# Reading a minibinder's interface with anthranilate synthase component II

The target is aminodeoxychorismate/anthranilate synthase component II from Nocardioidaceae, possibly a single domain of it: MTVLVVDHHDSYTWNLVHLIAGVTGTLPDVVEHDEPGVLERARGYRHLVLSPGPGHPASPRDFALGSAVFQLGRPVLGVCLGMQALAVAYGGTVERIEPAHGEVAAVEHDGTGVFAGVPDGVAAVRYHSLAVTVVPDELRVTATADGVVMGLAHRTLPLHGVQFHPESILSEHGALVIANFLEPV

The starting design is a 65-residue minibinder: MIERVQFRLERVDGDAYAIAQYLKDGKIYEETYRIPPRPDAGDRRARRRHAYEFQTELYEELLRR

The predicted pose of the binder on its target:
């Protein structure tokens, strides 16, 4: 099972890498988002995971791959910044909100995709000051907490996003979220 | 015993720090560790790889407590 993590220079990337490794039994390869040739390298992997990161998903400095990473024909899971980039790639809007600085939220979800078998109201950690405020038609909302979009999925393609940090020690069932993403279908 | 560990990587004025947060006996603890620079890690990507290796070694040390 081959996974590439695209690192957006996040403070928590080590945790995400090791969460994935705990599910697969193998450390994923890691590339920084602004390296030369990332998109070509990504074609050699079955799954792509886009890390959290600082800044805004529409800024090439903060998210260098733009929409192209979602067009490679590979399953993609976007975490935090990565989910926001999925929304922007399809014409959604990301705006500043009241910041979350490690708050634990009860996430309501639809039990589909990455949330299969995850209890409703699952505790998950939020570290973000930006949120998806307009969801494009190609995406559906799979999870919310307190009126904030916490999960997105493309309606027909294997493109997924979560706003919370499944890799945090205070997030419940993060390994199941990863395992669901990595399963075929 | 320590059940779960996470790291936050911080850079302040060219110095790198691993801030470890871990769960022990139902309580959350936080400790800050300076990541000593390496002469053979001169570019940003090499420094980031070094920071990852440091965090991995620190993780193993924390689990031994």
């Amino acid at each position: 099972m081959t996974v590439l993590v695209v690192d957006h220079h996040d403070s928590y990337t080590w945790n995400l890498v090791h969460l994935i490794a705990g599910v697969t039994g193998t450390l994923p390869d890691v590339v920084e988002h602004d390296e030369p040739g990332v998109l070509e390298r990504a074609r050699g992997y079955r799954h792509l995971v886009l890390s959290p990161g600082p800044g805004h998903p529409a800024s090439p400095r903060d998210f260098a791959l733009g929409s192209a990473v979602f067009q490679l024909g590979r399953p993609v899971l976007g975490v935090c910044l990565g989910m926001q980039a999925l929304a922007v790639a399809y014409g959604g809007t990301v705006e500043r909100i009241e910041p979350a600085h490690g708050e634990v939220a009860a996430v309501e979800h639809d039990g589909t995709g990455v949330f299969a078998g995850v209890p409703d109201g699952v505790a998950a950690v939020r570290y973000h000051s930006l949120a998806v405020t307009v969801v494009p038609d190609e995406l559906r909302v799979t999870a919310t907490a307190d009126g904030v979009v916490m999960g997105l999925a493309h309606r027909t393609l294997p493109l997924h996003g979560v706003q919370f940090h499944p890799e945090s020690i205070l997030s419940e069932h993060g390994a199941l979220v990863i395992a669901n993403f990595l399963e075929p279908v | 015993m320590i059940e779960r560990v996470q790291f936050r990587l911080e850079r302040v004025d060219g110095d790198a720090y691993a801030i470890a947060q871990y769960l022990k006996d139902g309580k959350i603890y936080e400790e800050t560790y300076r990541i000593p620079p390496r002469p053979d890690a001169g570019d940003r990507r090499a420094r980031r790889r070094h920071a990852y290796e440091f965090q991995t070694e620190l993780y193993e040390e924390l689990l031994r407590r």

On the target, the site includes a loop running from His9 to Tyr12, a helix carrying Thr13, Trp14 and Asn15, and a second loop around Ser168 and Ile169. The acidic Asp7, Glu32, Asp34 and Glu35 lie alongside. The binder meets this surface mainly with its first strand and its helix.

Nothing here is measured in a lab: both the structures and the outcomes are computed predictions. Each variant is built on, and compared with, the best design so far, which we call the template.

## 1. Positions 21 and 55

The binder gets phenylalanine in place of Gln21, which grazes the target's Tyr127 and Ile169, and methionine in place of Gln55, a helix residue resting on the target's Trp14.

Next to the starting design, this variant is predicted to bind better, and it becomes the template. Met55 still lies against Trp14, Phe21 only brushes Ile169, and the binder's Gln6 gains contact with the target's Tyr12 and Asn15. Greasy methionine may suit the indole ring better than an amide does, though either mutation could be responsible.

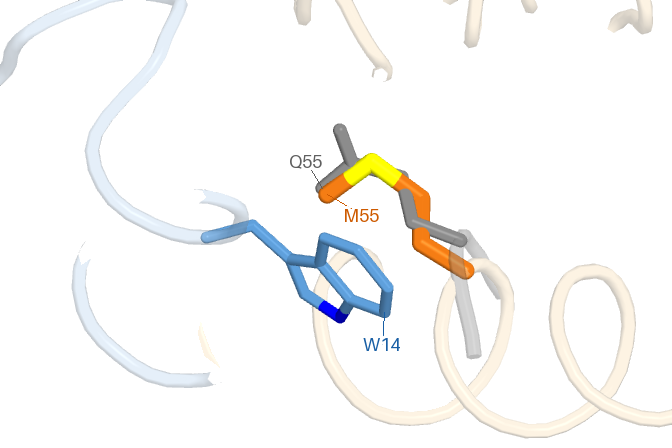
Methionine in place of Gln55 beside the target's Trp14, with the old side chain gray, the new one orange and target residues blue. Each close-up shows one of several predicted models, with close polar atoms joined by dashes; the text goes by what most predictions agree on, which may be fewer bonds.

## 2. Positions 8 and 9

On the first strand, phenylalanine goes in place of Arg8, which touches and hydrogen-bonds to the target's Tyr12. Valine goes in place of Leu9, whose backbone pairs with the target's Ser11.

Together they weaken predicted binding sharply. Phe8 touches Tyr12 without the hydrogen bond, and Val9 has no stable contact. The binder's Arg4 and Gln6 also lose hydrogen bonds, suggesting the strand has shifted.

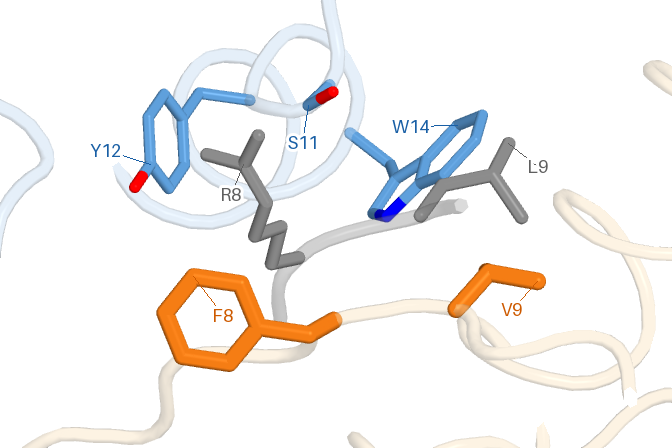
Phenylalanine and valine in place of Arg8 and Leu9, with the target's Ser11, Tyr12 and Trp14.

## 3. Positions 5, 44 and 48

This variant has tyrosine in place of Val5, asparagine in place of Arg44 and phenylalanine in place of Arg48. Val5 skims the target's Asn15. Arg44 forms salt bridges with the target's Glu32 and Asp34, while Arg48 bridges to its Asp7, touches His9 and hydrogen-bonds to the Asp10 backbone.

Modelled binding strength shrinks. On the target, Tyr5 grazes Trp14, Asn44 reaches His9 and Asp34, and Phe48 settles against Thr13, Val30 and Glu32. These neutral contacts probably cannot replace the lost salt bridges.

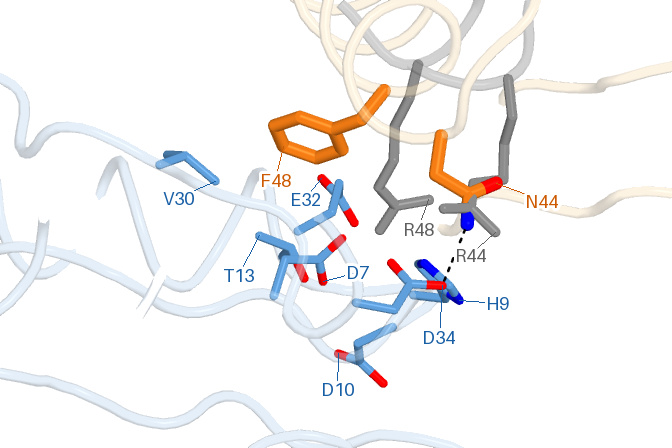
Phenylalanine and asparagine in place of Arg48 and Arg44, near the target's Asp7, His9, Glu32 and Asp34.

## 4. Position 52

Here the helix gets threonine in place of Tyr52, which lies against the target's Thr13 and Trp14 and hydrogen-bonds to its Asp7.

Predicted binding is about flat, and the template stays. Thr52 hardly reaches Trp14, but the binder's Arg44 and Arg48 gain hydrogen bonds to the target's His9 and Thr13, which may compensate.

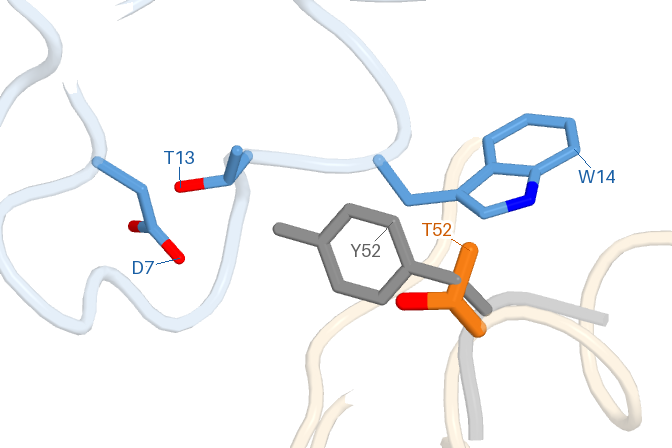
Threonine in place of Tyr52, with the target's Asp7, Thr13 and Trp14.

## 5. Positions 9, 45 and 48

The mutations are methionine in place of Leu9, lysine in place of Arg45 and glutamate in place of Arg48. Leu9 pairs with the target's Ser11, and the two arginines form salt bridges with its Asp34 and Asp7, respectively.

Expected binding goes down steeply. The model finds no reliable arrangement for the complex, so there are no new contacts to read. Putting a negative charge where Arg48 faced Asp7 is one plausible cause.

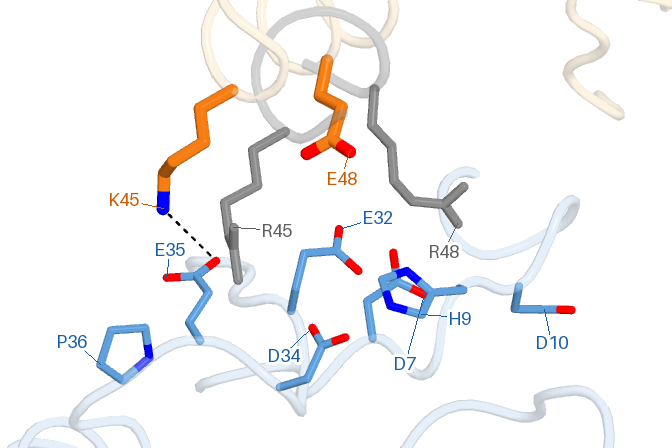
Glutamate and lysine in place of Arg48 and Arg45, with the target's Asp7, Glu32, Asp34 and Glu35.

## 6. Positions 6 and 7

Leucine goes in place of Gln6, which hydrogen-bonds to the target's Ser168 and Ile169 backbone. Glycine goes in place of Phe7, which leans on the target's Trp14.

Next to the template, this variant is predicted to bind far worse. Leu6 keeps the packing but not the hydrogen bonds. Gly7 keeps a backbone bond to the target's Asn15, but offers Trp14 no side chain and may loosen the strand.

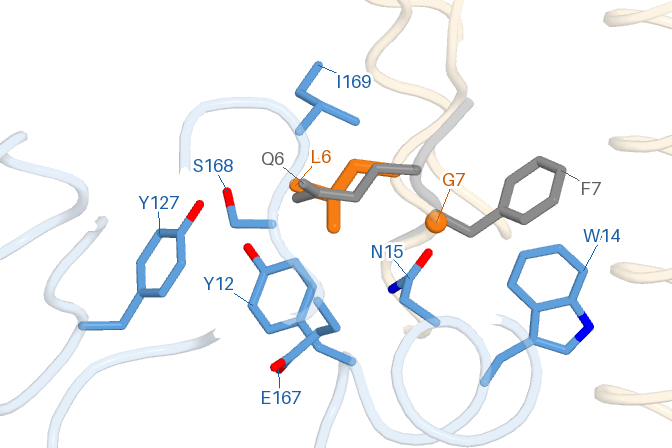
Leucine and glycine in place of Gln6 and Phe7, with the target's Trp14, Asn15, Ser168 and Ile169.

## 7. Position 52

Phenylalanine in place of Tyr52 removes just the hydroxyl that bonds to the target's Asp7.

This strengthens predicted binding, and the variant becomes the template. The ring still covers the target's Thr13 and Trp14. Perhaps the hydroxyl costs more to bury than its bond repays. That would also fit the threonine variant, which loses both a useful ring and that bond and comes out even.

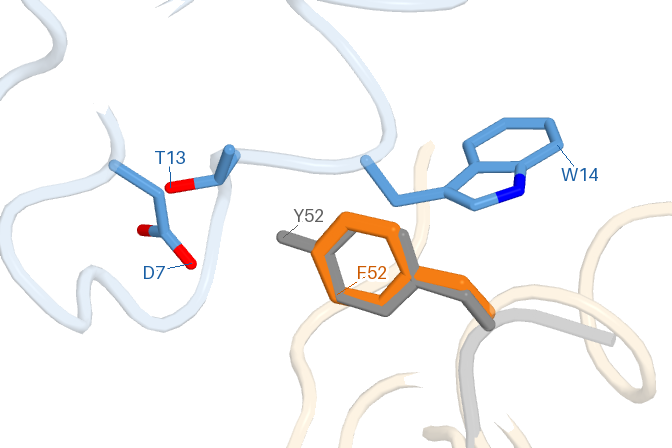
Phenylalanine in place of Tyr52, with the target's Asp7, Thr13 and Trp14.

## 8. Positions 48 and 52

The binder takes tyrosine in place of both Arg48, the partner of the target's Asp7, and Phe52, which covers its Thr13 and Trp14.

Computed binding strength shrinks drastically, and no dependable complex emerges. Earlier templates dock with Tyr52, so suspicion falls mainly on losing Arg48, or on crowding between the two rings.

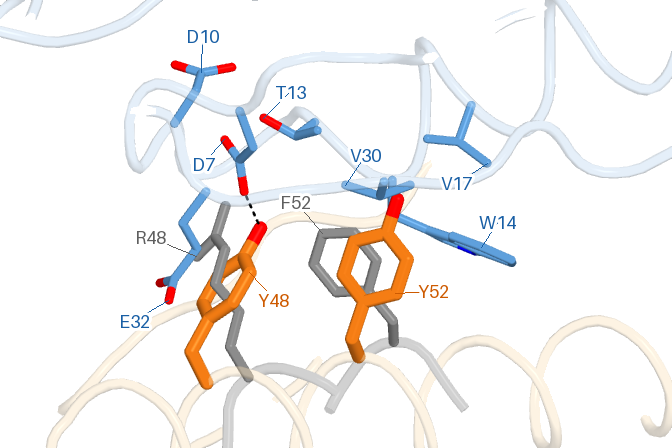
Tyrosines in place of Arg48 and Phe52, with the target's Asp7, Asp10, Thr13 and Trp14.

## 9. Positions 6, 34 and 56

This variant has glutamate in place of Gln6, tyrosine in place of Arg34 and aspartate in place of Thr56. Gln6 touches the target's Asn15 and bonds to its Ile169 backbone, Arg34 has no lasting contact, and Thr56 hydrogen-bonds to the target's Trp14.

Predicted binding is up, and all three carry forward. Glu6 adds contact with the target's Tyr12 and a hydrogen bond to Ser168. Asp56 bonds to both Trp14 and the target's His18, while Tyr34 stays out of contact. Carboxylates are good hydrogen-bond acceptors, which may explain the gain, but no mutation is isolated.

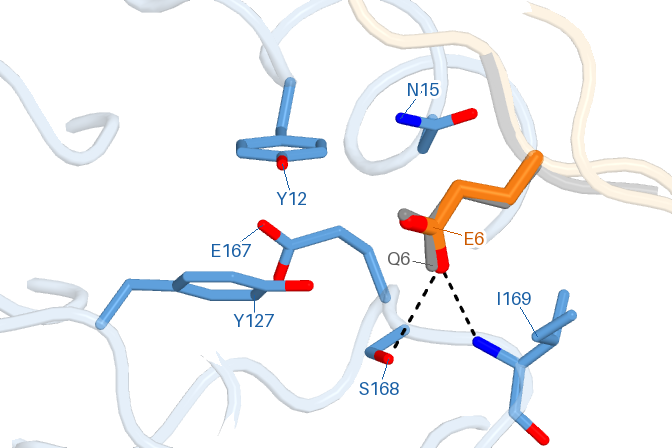
Glutamate in place of Gln6, with the target's Tyr12, Asn15, Ser168 and Ile169.

## 10. Positions 22 and 59

Leucine goes in place of Tyr22, a second-strand residue with no regular target contact, and in place of Tyr59, which touches the target's Trp14.

Modelled binding goes up, making this the template. Leu59 keeps the Trp14 contact and Leu22 just reaches the target's Ile169. Such similar contacts do not really explain the gain.

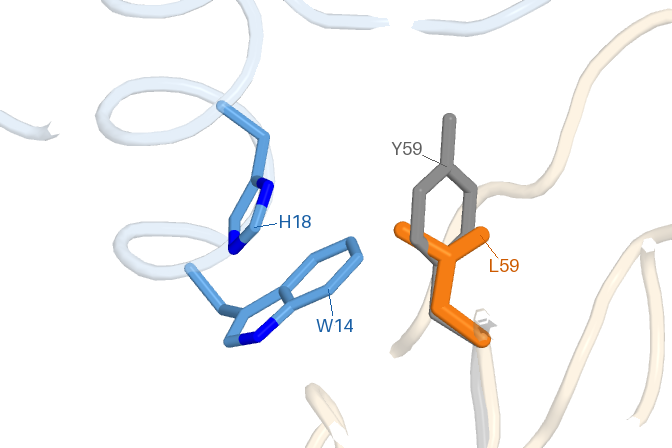
Leucine in place of Tyr59, beside the target's Trp14 and His18.

## 11. Positions 6 and 22

The binder gets tyrosine in place of Glu6, which hydrogen-bonds to the target's Ser168 and Ile169, and glutamate in place of Leu22, which brushes Ile169.

The variant is predicted to bind worse than the template. Tyr6 spreads across the target's Tyr12, Asn15 and Glu167 to Ile169 without those hydrogen bonds, and Glu22 loses touch. As with leucine at position 6, packing seems a poor substitute for polar bonds.

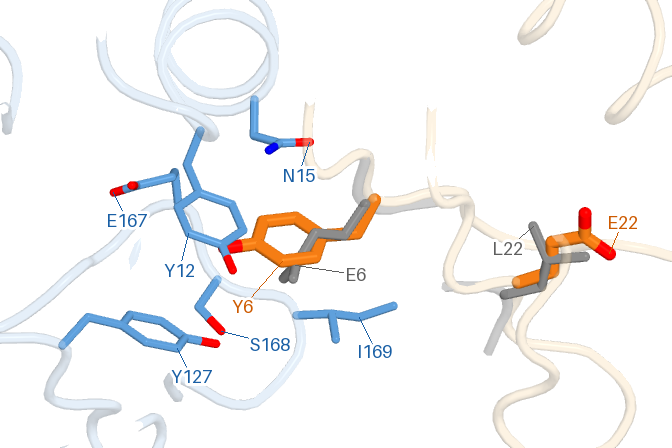
Tyrosine and glutamate in place of Glu6 and Leu22, with the target's Tyr12, Ser168 and Ile169.

## 12. Position 45

Isoleucine goes in place of Arg45, which lies against the target's Glu32 and Glu35 and forms a salt bridge with the latter.

This leaves predicted binding roughly as is, so the template stands. Ile45 touches both glutamates, and the binder's Arg48 takes over the Glu32 salt bridge from Arg44. The charge at position 45 appears dispensable.

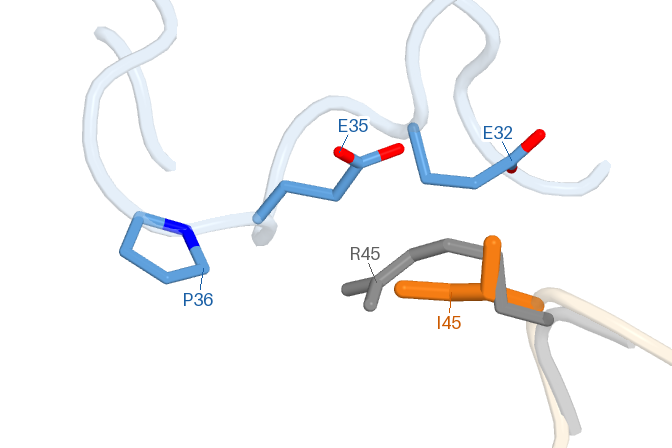
Isoleucine in place of Arg45, with the target's Glu32, Glu35 and Pro36.

## 13. Positions 4, 7 and 45

Methionine goes in place of both Arg4 and Phe7, and asparagine in place of Arg45. On the target, Arg4 hydrogen-bonds to the backbone of Ser168 and Ile169, Phe7 touches Trp14, and Arg45 pairs with Glu35.

Expected binding strength shrinks greatly. Met4 touches Ile169 without hydrogen bonds, Met7 still meets Trp14, and Asn45 bonds to the target's His9. Since position 45 tolerates isoleucine, the strand mutations are the likelier cause.

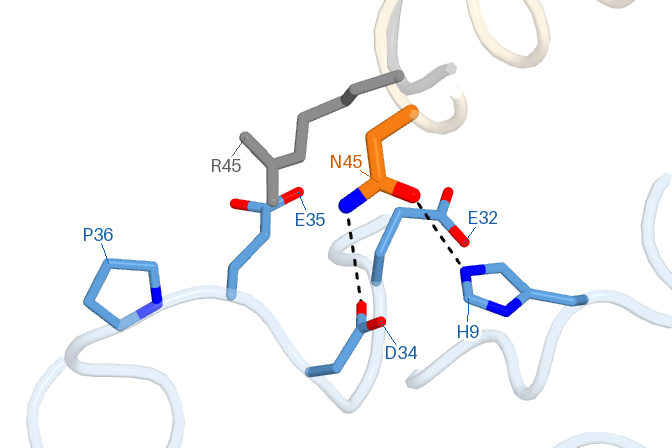
Asparagine in place of Arg45, with the target's His9, Glu32 and Glu35.

## 14. Positions 7 and 45

This variant has arginine in place of Phe7, beside the target's Trp14, and glutamine in place of Arg45, beside its Glu35.

Predicted binding is far down, with no trustworthy placement of the binder. A charged, flexible side chain may be a poor stand-in for the ring against Trp14.

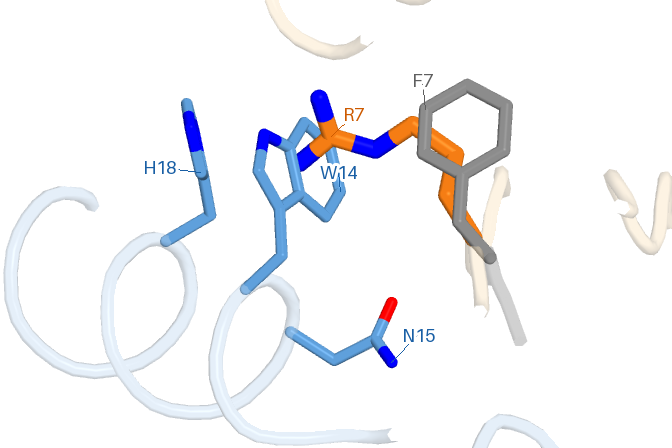
Arginine in place of Phe7, laid onto the template's pose, with the target's Trp14, Asn15 and His18.

## 15. Positions 7, 23 and 44

The mutations are serine in place of Phe7, glutamate in place of Leu23 and lysine in place of Arg44. The old residues meet the target at Trp14, at Ile169, and at Glu32 and Asp34, respectively.

Computed binding goes down heavily, and the model cannot settle on a complex. Turning two hydrophobic contact residues polar probably matters more than swapping one positive charge for another.

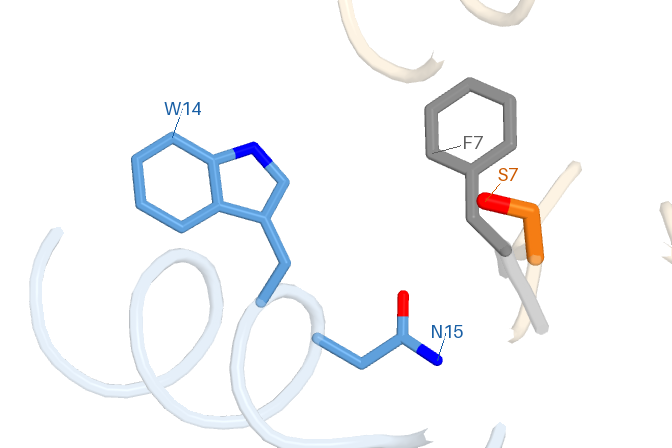
Serine in place of Phe7, with the target's Trp14 and Asn15.

## 16. Positions 10, 45 and 48

Phenylalanine goes in place of Glu10, which grazes the target's Ser11. Glutamate goes in place of both Arg45 and Arg48, the partners of the target's Glu35 and Asp7.

Next to the template, the variant is predicted to bind much worse. Phe10 makes no stable contact. Glu45 sits near the target's Glu35, and Glu48 near its Asp7 and Glu32, so attraction has likely become repulsion.

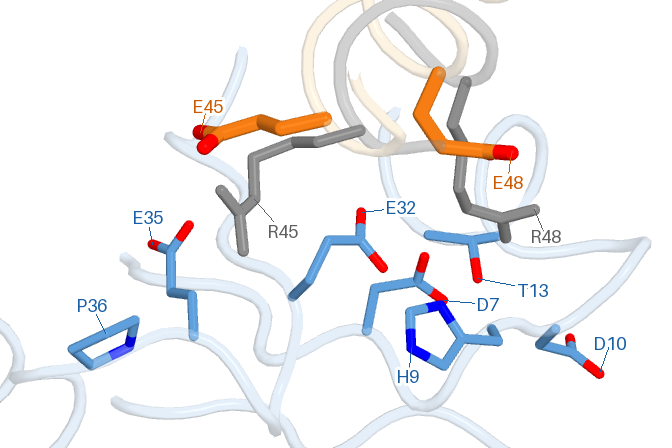
Glutamates in place of Arg48 and Arg45, with the target's Asp7, Glu32 and Glu35.

## 17. Position 8

The first strand gets tryptophan in place of Arg8, which touches and hydrogen-bonds to the target's Tyr12.

This weakens predicted binding. Trp8 contacts the target's Ser11, Tyr12 and Tyr127 but, like phenylalanine before it, lacks the hydrogen bond. Although the binder's Glu6 now bonds to Tyr12, arginine's slender shape and polar tip appear to fit better.

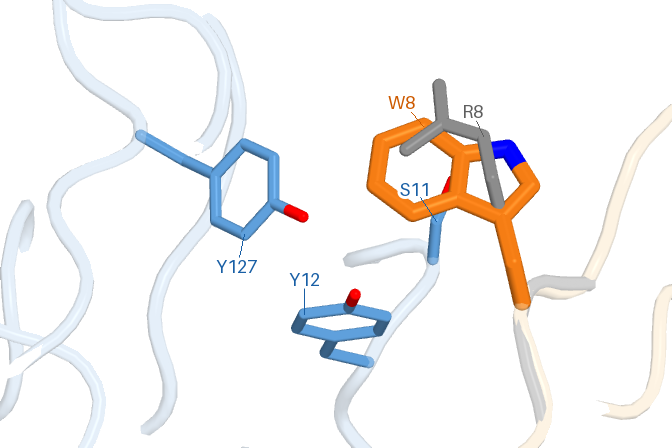
Tryptophan in place of Arg8, with the target's Ser11, Tyr12 and Tyr127.

## 18. Positions 21 and 27

Histidine goes in place of Phe21, which skims the target's Ile169, and arginine in place of Lys27, a third-strand residue without lasting contact.

Modelled binding strength persists at about the same level, and the template stays. His21 also skims Ile169 and Arg27 remains out of contact, so both positions look peripheral.

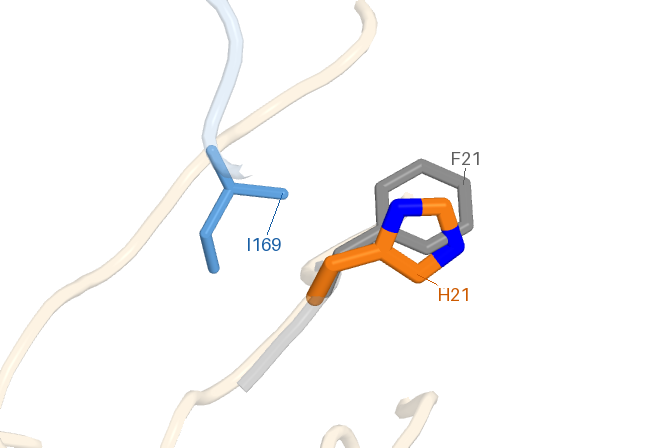
Histidine in place of Phe21, beside the target's Ile169.

## The resulting design

The best design overall is variant 10: MIERVEFRLERVDGDAYAIAFLLKDGKIYEETYYIPPRPDAGDRRARRRHAFEFMDELLEELLRR

It carries Glu6, Phe21, Leu22, Tyr34, Phe52, Met55, Asp56 and Leu59. It is predicted to bind far better than the starting design, with a confidently modelled interface.

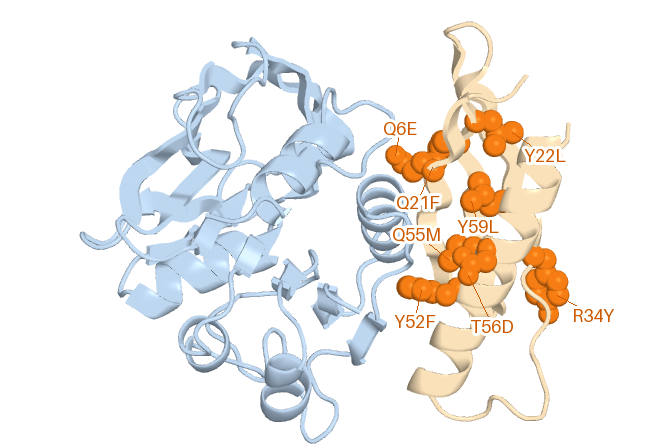
The final complex, with the target pale blue, the binder pale orange and side chains that differ from the start as orange spheres.

## What this target wants

The predictions favor a hydrophobic collar around the target's Trp14, built from the binder's Phe7, Phe52, Met55 and Leu59, with Asp56 accepting hydrogen bonds at its edge. Phenylalanine beats tyrosine at position 52. Every variant lacking Phe7 fares far worse, although each carries other mutations too.

Along the binder's first strand, they favor hydrogen bonding: Arg4 and Glu6 to the target's Ser168 and Ile169, Arg8 to its Tyr12, and the Leu9 backbone to its Ser11. Nearby, the binder's Leu23 and Ile28 cover the target's Ile169 and Leu170.

Facing the target's acidic patch, they favor arginine at binder positions 44 and 48, though neither is tested alone, while position 45 also accepts isoleucine. They argue against negative charge there, against small or polar residues at position 7, and against trading the strand's hydrogen bonds for hydrophobic bulk.